Interviewer: A phenylalanine sits among helices on our target, a flavodoxin-like domain-containing protein from Paenibacillus.

The target sequence: MITKAIYYFSLTGKTAALVEDINQQDFPVIRLNNKDPKQFEFGNEEVIVIGSPTYGRGVPPMYFKQIINELRSLTGRKIGLFGSGNTIYGEDFCGAIDTLEELLKQNNEIIFKYKFEGYPTDKVKNKFYEMLKLD

The starting nanobody: EVKLVESGGGLVQPGGSLRLSCAASGSISKFLFIGWYRQTPGKQRDLVADILMRIGTNYGDSVKGRFTISRDNTKNTVYLQMNSLKPEDTAVYYCYGEDLRGREYWGQGTQVTVSS

A model of the two together, with the target as the first chain:
């Protein structure tokens, strides 16, 4: 079976809420907030799903900068991206996800990008679960 | 290749203000990081401020609250507003960019001198 994991950062609980009901025996979920960014390494999974809040109360810029070389080191992976944001920012809505896409598509395949606003409803969660069904 | 050209440096009295500009010859939207470093003779270049694409801004500890970085993507220009200047801010200020692949771009520098 395809090896896979979800790595996410969450400040307000919105990103965490999207993944809270995932069976971690089937799809491991790793919260980045508690990982030392100087020592963090992604696993060897074939599929890596990365979740990040963006603009306003998003991932602190220094944390992202400290792991930037680990992100650049990802090659040959299938990448899913998801994130929360606020539509008040217009085209910058979920901008951290767009930044991750630009960075990671250089050496990887982006298989989905999922943006949402607010705490996820069941409808929003079910759409995310469909994106996680890997063929 | 993108080139970065600084302007706006000069002599200013303590407590004064200056605004530096960095004009890029191409789109600044390709930069993962873009901002300013400064260097005094005999020392390493120190981060003053930068913008991490669509994520946020960082400032060096000695300039927080006094300096503000901003950008105008339509003009491909990055600005550094420097307020409450001190003699310790005297340095050559360099515009700096780093693209998605980690390629570094440096301007030639502009002198800022804060003196009575």
């Amino acid at each position: 079976m395809i090896t896979k994991a979800i790595y996410y950062f969450s400040l307000t609980g919105k990103t965490a809420a999207l993944v809270e009901d995932i069976n971690q025996q089937d799809f491991p979920v790793i919260r980045l907030n508690n990982k030392d960014p100087k020592q963090f390494e992604f696993g060897n999974e074939e599929v890596i799903v990365i979740g990040s809040p963006t603009y306003g109360r998003g991932v602190p810029p220094m944390y992202f900068k400290q792991i930037i070389n680990e992100l650049r080191s990802l090659t040959g992976r299938k990448i899913g991206l998801f994130g929360s944001g606020n539509t008040i920012y217009g085209e910058d809505f979920c901008g951290a996800i767009d930044t991750l896409e630009e960075l990671l598509k250089q050496n990887n395949e982006i298989i989905f990008k999922y943006k949402f606003e607010g705490y996820p409803t069941d409808k929003v969660k079910n759409k995310f679960y469909e994106m996680l069904k890997l063929d | 290749e993108v080139k970065l050209v600084e302007s706006g440096g000069g002599l200013v009295q303590p407590g004064g203000s200056l605004r530096l500009s960095c004009a890029a010859s191409g789109s600044i939207s390709k930069f993962l990081f873009i901002g300013w470093y400064r260097q005094t003779p005999g020392k390493q270049r120190d981060l003053v401020a930068d913008i991490l694409m669509r994520i946020g801004t960082n400032y060096g500890d000695s300039v927080k609250g006094r300096f503000t970085i901003s950008r105008d993507n339509t003009k491909n220009t990055v600005y550094l507003q420097m307020n409450s200047l001190k003699p310790e801010d005297t340095a050559v200020y360099y515009c700096y960019g780093e693209d998605l692949r980690g390629r570094e771009y440096w301007g030639q520098g502009t002198q800022v001198t804060v003196s009575s």

Numbering runs sequentially along each chain. How do they meet?

Designer: That phenylalanine is the target's F64, contacted by L52 and I55 of the binder's CDR2 loop. CDR1 lies against target K65 and I68, and CDR3 reaches target R72. All structures and outcomes here are computed, with no experiment behind them.

Interviewer: Do M53K, R54G and N58D in CDR2 impair binding?

Designer: Yes, predicted binding suffers. The variant has no reliable pose. M53 and R54 originally lie against target T99 and G95, with R54 also pairing with target D98. Aspartate may suit the greasy target M62 less well than N58 does.

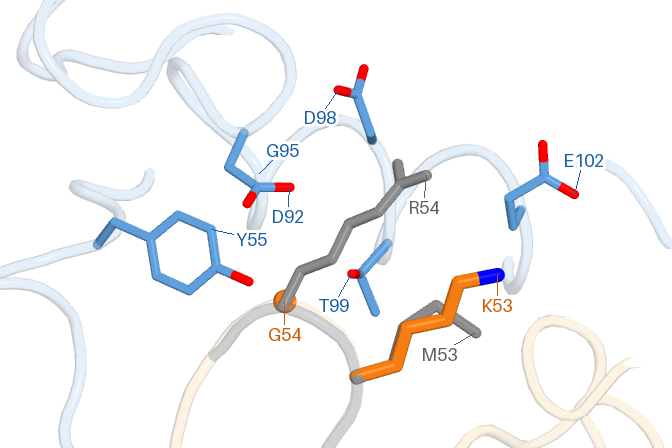
R54G and M53K overlaid on the earlier pose near target G95, D98 and T99, with old side chains gray, new ones orange and target residues blue. Dashes in these pictures mark polar contacts in a single prediction; some don't hold up in repeat predictions, and the text doesn't count them.

Interviewer: Are L52T and R54N, with G102R in CDR3, an improvement?

Designer: No, a predicted step backward, with placement uncertain. Threonine offers target F64 less hydrocarbon, and asparagine cannot keep the salt bridge to target D98. Arginine at 102 could also repel nearby target R72.

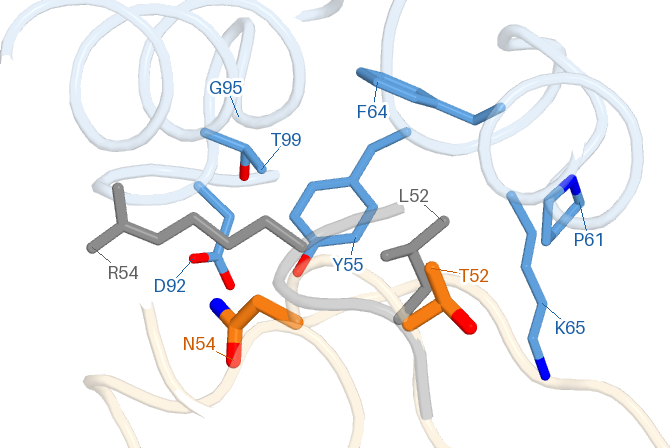
R54N and L52T overlaid on the earlier pose near target F64 and G95.

Interviewer: What do G56Y in CDR2 and D99N in CDR3 do to affinity?

Designer: They are expected to reduce it, and the pose becomes doubtful. G56 just grazes target P61, where a ring may not fit. D99 bonds to target R72 through its backbone, which asparagine could in principle preserve.

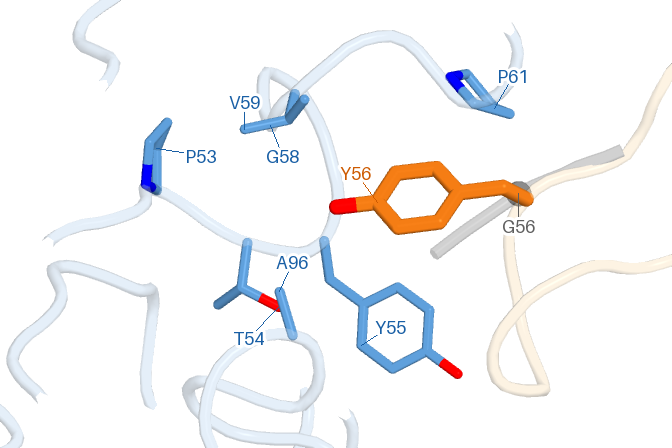
G56Y overlaid on the earlier pose near target V59 and P61.

Interviewer: Do G56R, D99E and G102P push affinity up or down?

Designer: Down, in the model, with no dependable pose. Bulk again replaces glycine beside target P61, while a longer acid and a rigid proline may disturb CDR3's approach to target R72.

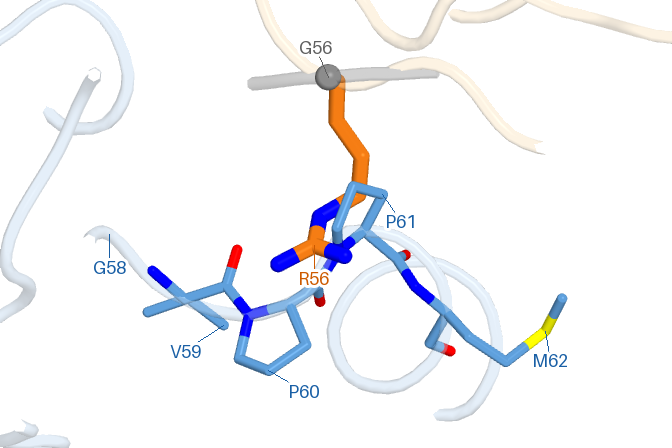
G56R overlaid on the earlier pose near target P61 and M62.

Interviewer: Do I55L and, in CDR3, L100N make the binder stick better?

Designer: No, computed binding worsens and docking is uncertain. I55 nestles among target P61, F64 and A96, where leucine branches differently. Polar asparagine probably replaces L100 poorly against target E102 and L103.

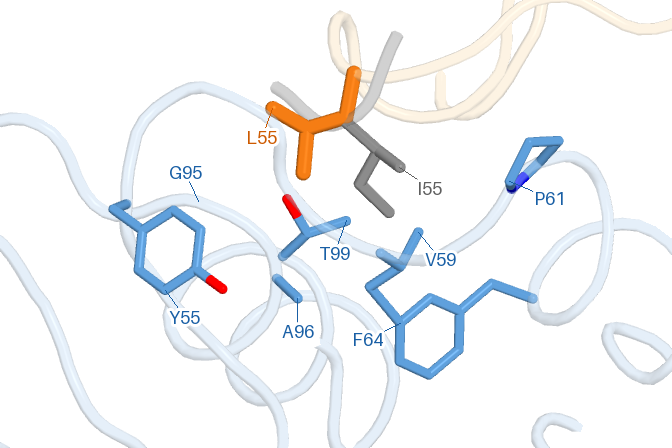
I55L near target P61, F64 and A96.

Interviewer: Do M53R, R54G and N58L impair binding?

Designer: No, predicted binding improves, so this becomes the working design. R53 keeps the backbone bond to target T99 and adds a salt bridge to target E102. G54 gives up the old salt bridge but bonds backbone to backbone with target A96. L58 spreads over target P61, M62 and K65. R54G also appears in the first variant, so its companions evidently matter.

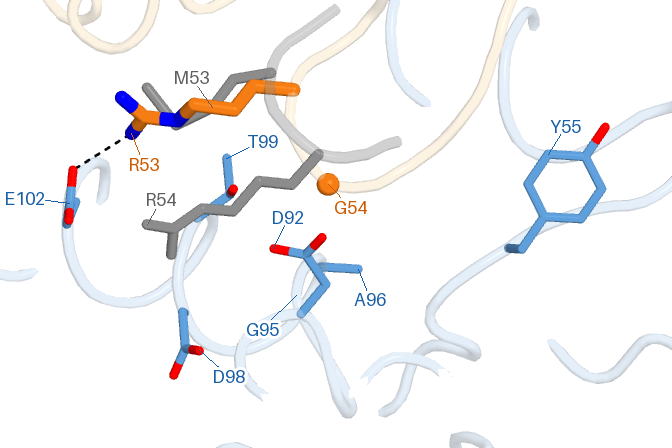
R54G and M53R near target A96, T99 and E102.

Interviewer: Are K30S in CDR1, L52I and L100M an improvement?

Designer: Yes, a predicted improvement, and all carry forward. Position 30 has no lasting contact either way, and I52 keeps target P61 and F64. Binder L32 and F33 now reach F64 too, perhaps burying it better. However, M100 retains only target E102, and L58 loses target P61 and K65.

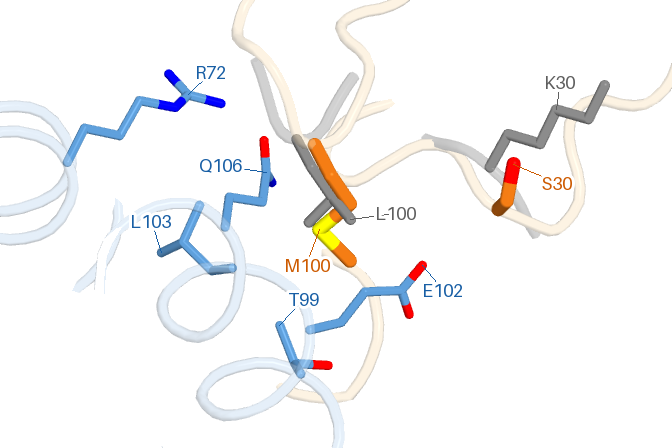
L100M and K30S, with target R72, E102 and L103.

Interviewer: What do D50Y in CDR2, I55L and M100L do to affinity?

Designer: They sharply reduce the predicted affinity, leaving no trustworthy pose. Tyrosine cannot reproduce D50's salt bridge to target K65, and I55's fit against target F64 may suffer. M100L merely restores the starting residue.

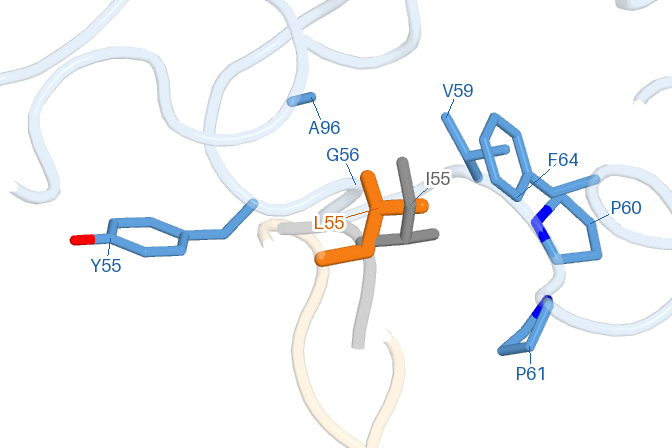
I55L beside target P61, F64 and A96.

Interviewer: Do I55R, T57F and D99Y push it up or down?

Designer: Far down, by prediction, and the pose shifts. Charged R55 leaves the hydrophobic patch and only skims the area around target G95. In CDR2, F57 brushes target V59 instead of P61. Y99 keeps the backbone bond to target R72, but binder L32 and F33 lose target F64.

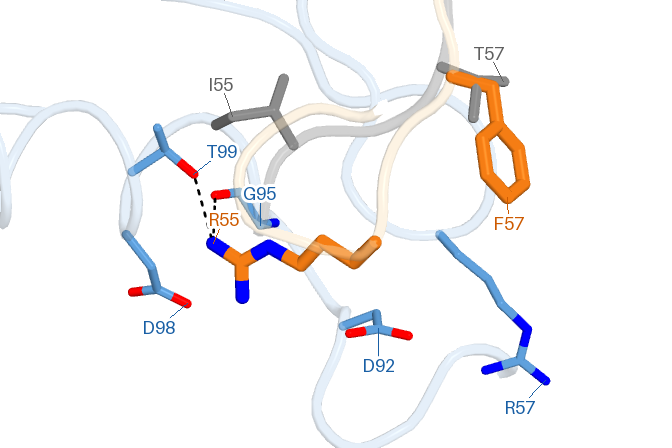
I55R and T57F near target G95, D98 and T99, with the old binder overlaid on the new pose.

Interviewer: Do I34V in CDR1 and E104Q in CDR3 make it stick better?

Designer: Yes, modelled binding improves, and both join the working design. One trims a side chain and the other removes a charge. Neither position holds a steady target contact before or after, so contacts don't explain the gain.

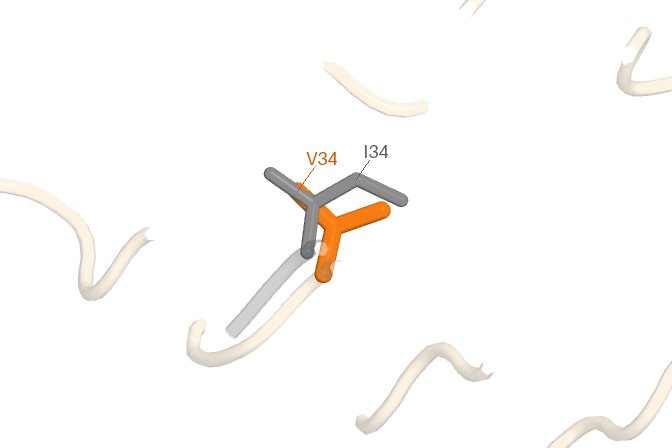
I34V, with no target residue close enough to draw.

Interviewer: Do F33I, R53Y and G56K impair binding?

Designer: Yes, severely, according to the prediction, and no clear pose emerges. F33's ring covers target F64, K65 and I68, a span isoleucine may not match. Position 53 loses its positive charge near target E102, and lysine may crowd target P61.

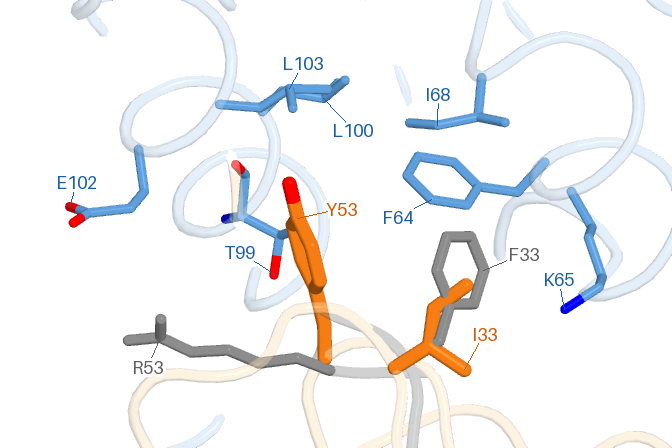
R53Y and F33I overlaid on the earlier pose near target F64, I68 and T99.

Interviewer: Are L32M, G54S and D99N an improvement?

Designer: No, a large predicted step backward. M32 adds target T99 and L103, N99 keeps its bond to target R72, and R53 regains a lapsed salt bridge to target E102. But S54 trades the backbone bond with target A96 for contacts with G95 and T99, and F33 loses target F64. Those losses may outweigh the additions.

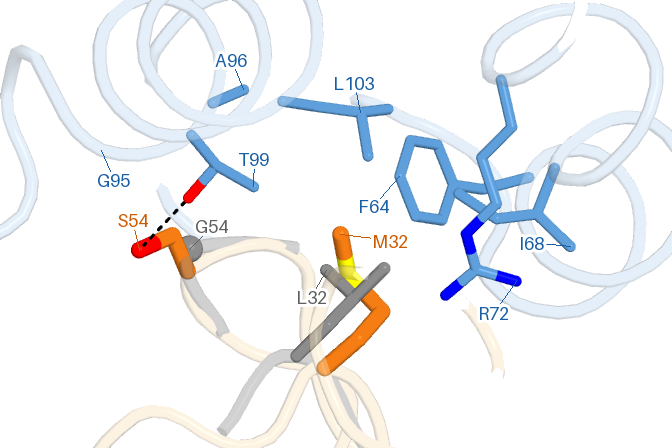
L32M and G54S near target F64, A96 and T99.

Interviewer: What do F33M, G54S and D99P do to affinity?

Designer: Computed affinity falls steeply. M33 keeps target K65 and I68 but misses F64, and S54 makes the same trade. P99 still bonds to target R72, and R53 pairs with target E102. The shared losses again point toward target F64 and A96.

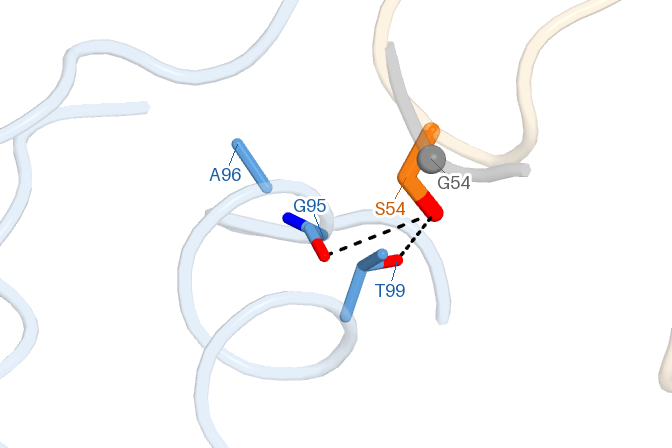
G54S near target G95, A96 and T99.

Interviewer: Do G54A, with E98R and R101Y in CDR3, push it up or down?

Designer: Strongly down, in a different predicted pose. E98 normally pairs with target R72, which arginine would repel. R98 instead finds target D98, uncomfortably near target K113 and K115. A54 moves to target V59, and Y101 lands on target Y89, whereas R101 grazes target R72 and Q106.

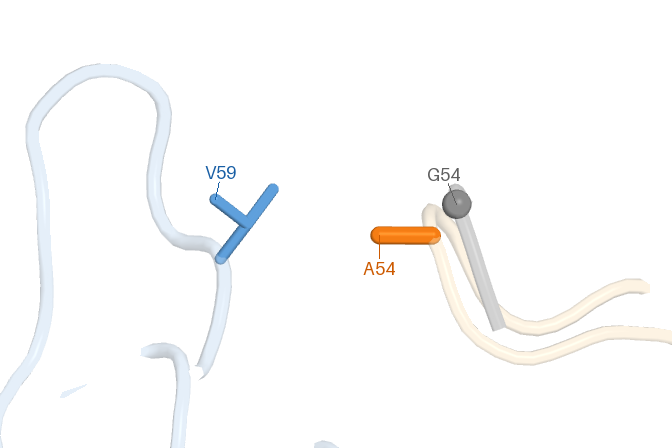
G54A near target V59, with the old binder overlaid on the new pose.

Interviewer: Do R53I, I55L and L58Y make it stick better?

Designer: No, predicted binding is much worse, with placement unresolved. Branched isoleucine might disturb the backbone bond to target T99, and tyrosine may be too bulky against target M62. Every variant containing I55L lacks a firm pose, though it never appears alone.

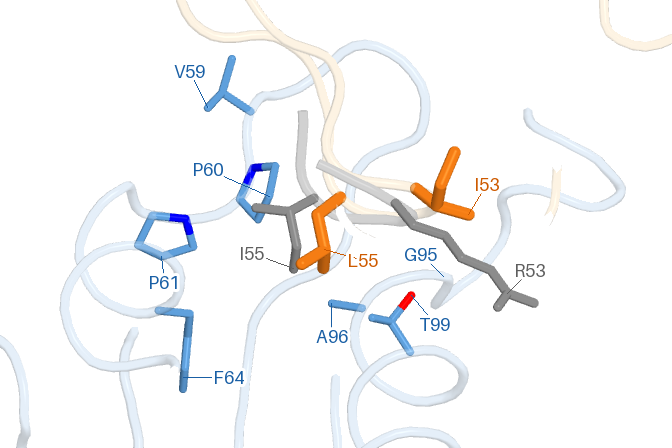
I55L and R53I near target P61, F64 and T99.

Interviewer: Do L32P and G54A impair binding?

Designer: Yes, heavily in the model, which finds no convincing pose. Proline constrains CDR1 and shortens the side chain facing target F64 and I68. Even alanine's methyl may obstruct the backbone's approach to target A96.

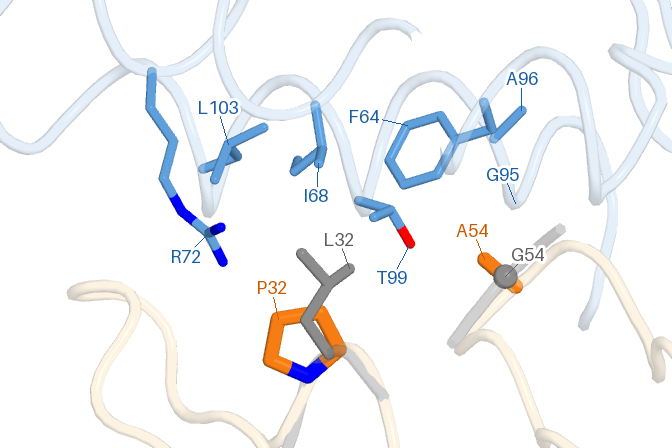
L32P and G54A overlaid on the earlier pose near target F64, I68 and A96.

Interviewer: Are R53A and G56L an improvement?

Designer: No, a major predicted setback, without a settled pose. Alanine removes the long, charged side chain near target T99 and E102. Leucine fares like the other replacements for G56, suggesting tight space by target P61 or a turn that needs glycine.

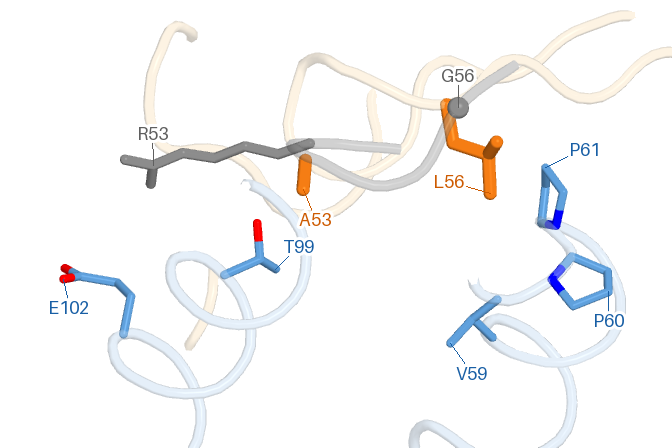
G56L and R53A overlaid on the earlier pose near target P61, T99 and E102.

Interviewer: What do L32D and G56R do to affinity?

Designer: They are expected to reduce it greatly, and the pose is unreliable. Aspartate brings charge to hydrophobic target F64 and I68, while arginine again displaces the glycine beside target P61.

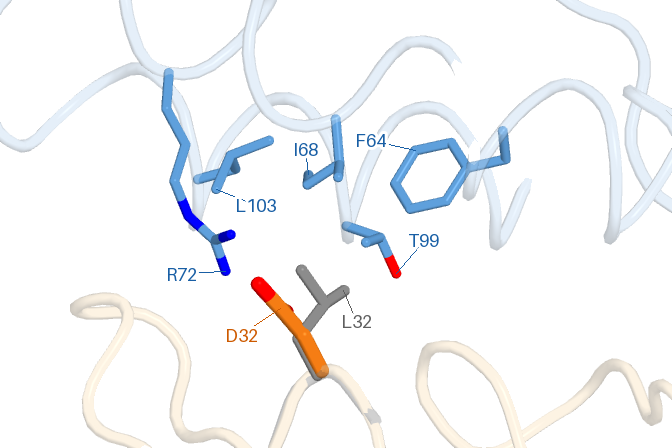
L32D overlaid on the earlier pose near target F64 and I68.

Interviewer: Which design comes out best?

Designer: The one carrying K30S, I34V, L52I, M53R, R54G, N58L, L100M and E104Q. Its predicted binding is far better than the start's, with moderate confidence in the interface.

Its sequence: EVKLVESGGGLVQPGGSLRLSCAASGSISSFLFVGWYRQTPGKQRDLVADIIRGIGTLYGDSVKGRFTISRDNTKNTVYLQMNSLKPEDTAVYYCYGEDMRGRQYWGQGTQVTVSS

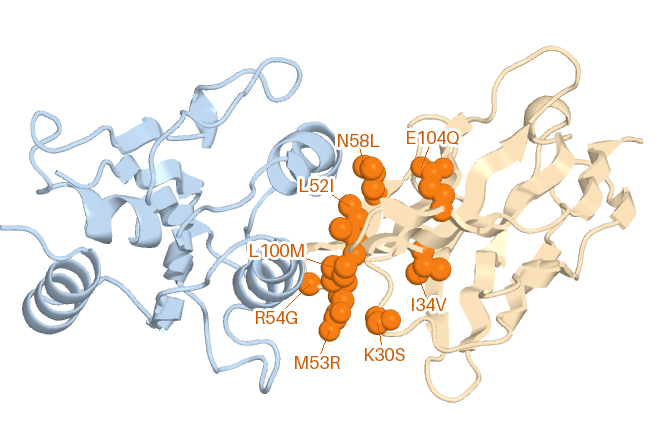
The final complex, with the target pale blue, the binder pale orange and side chains that differ from the start as orange spheres.

Interviewer: What does this target want from a binder?

Designer: The predictions favor hydrophobic cover around target F64, supplied by binder L32, aromatic F33, I52 and I55. At the edges, L58 rests on target M62, and M100 on target E102 and L103. Acidic binder D50 and E98 pair with target K65 and R72, and framework Y37 hydrogen-bonds to K65. Backbone bonds run from binder R53 to target T99, from G54 to target A96, and from D99 and M100 to target R72.

They also favor keeping glycine at binder positions 54 and 56, and disfavor charge at 32 or 55, losing the ring at 33, or replacing the acids at 50, 98 and 99. Since mutations always come in groups here, each preference remains an inference.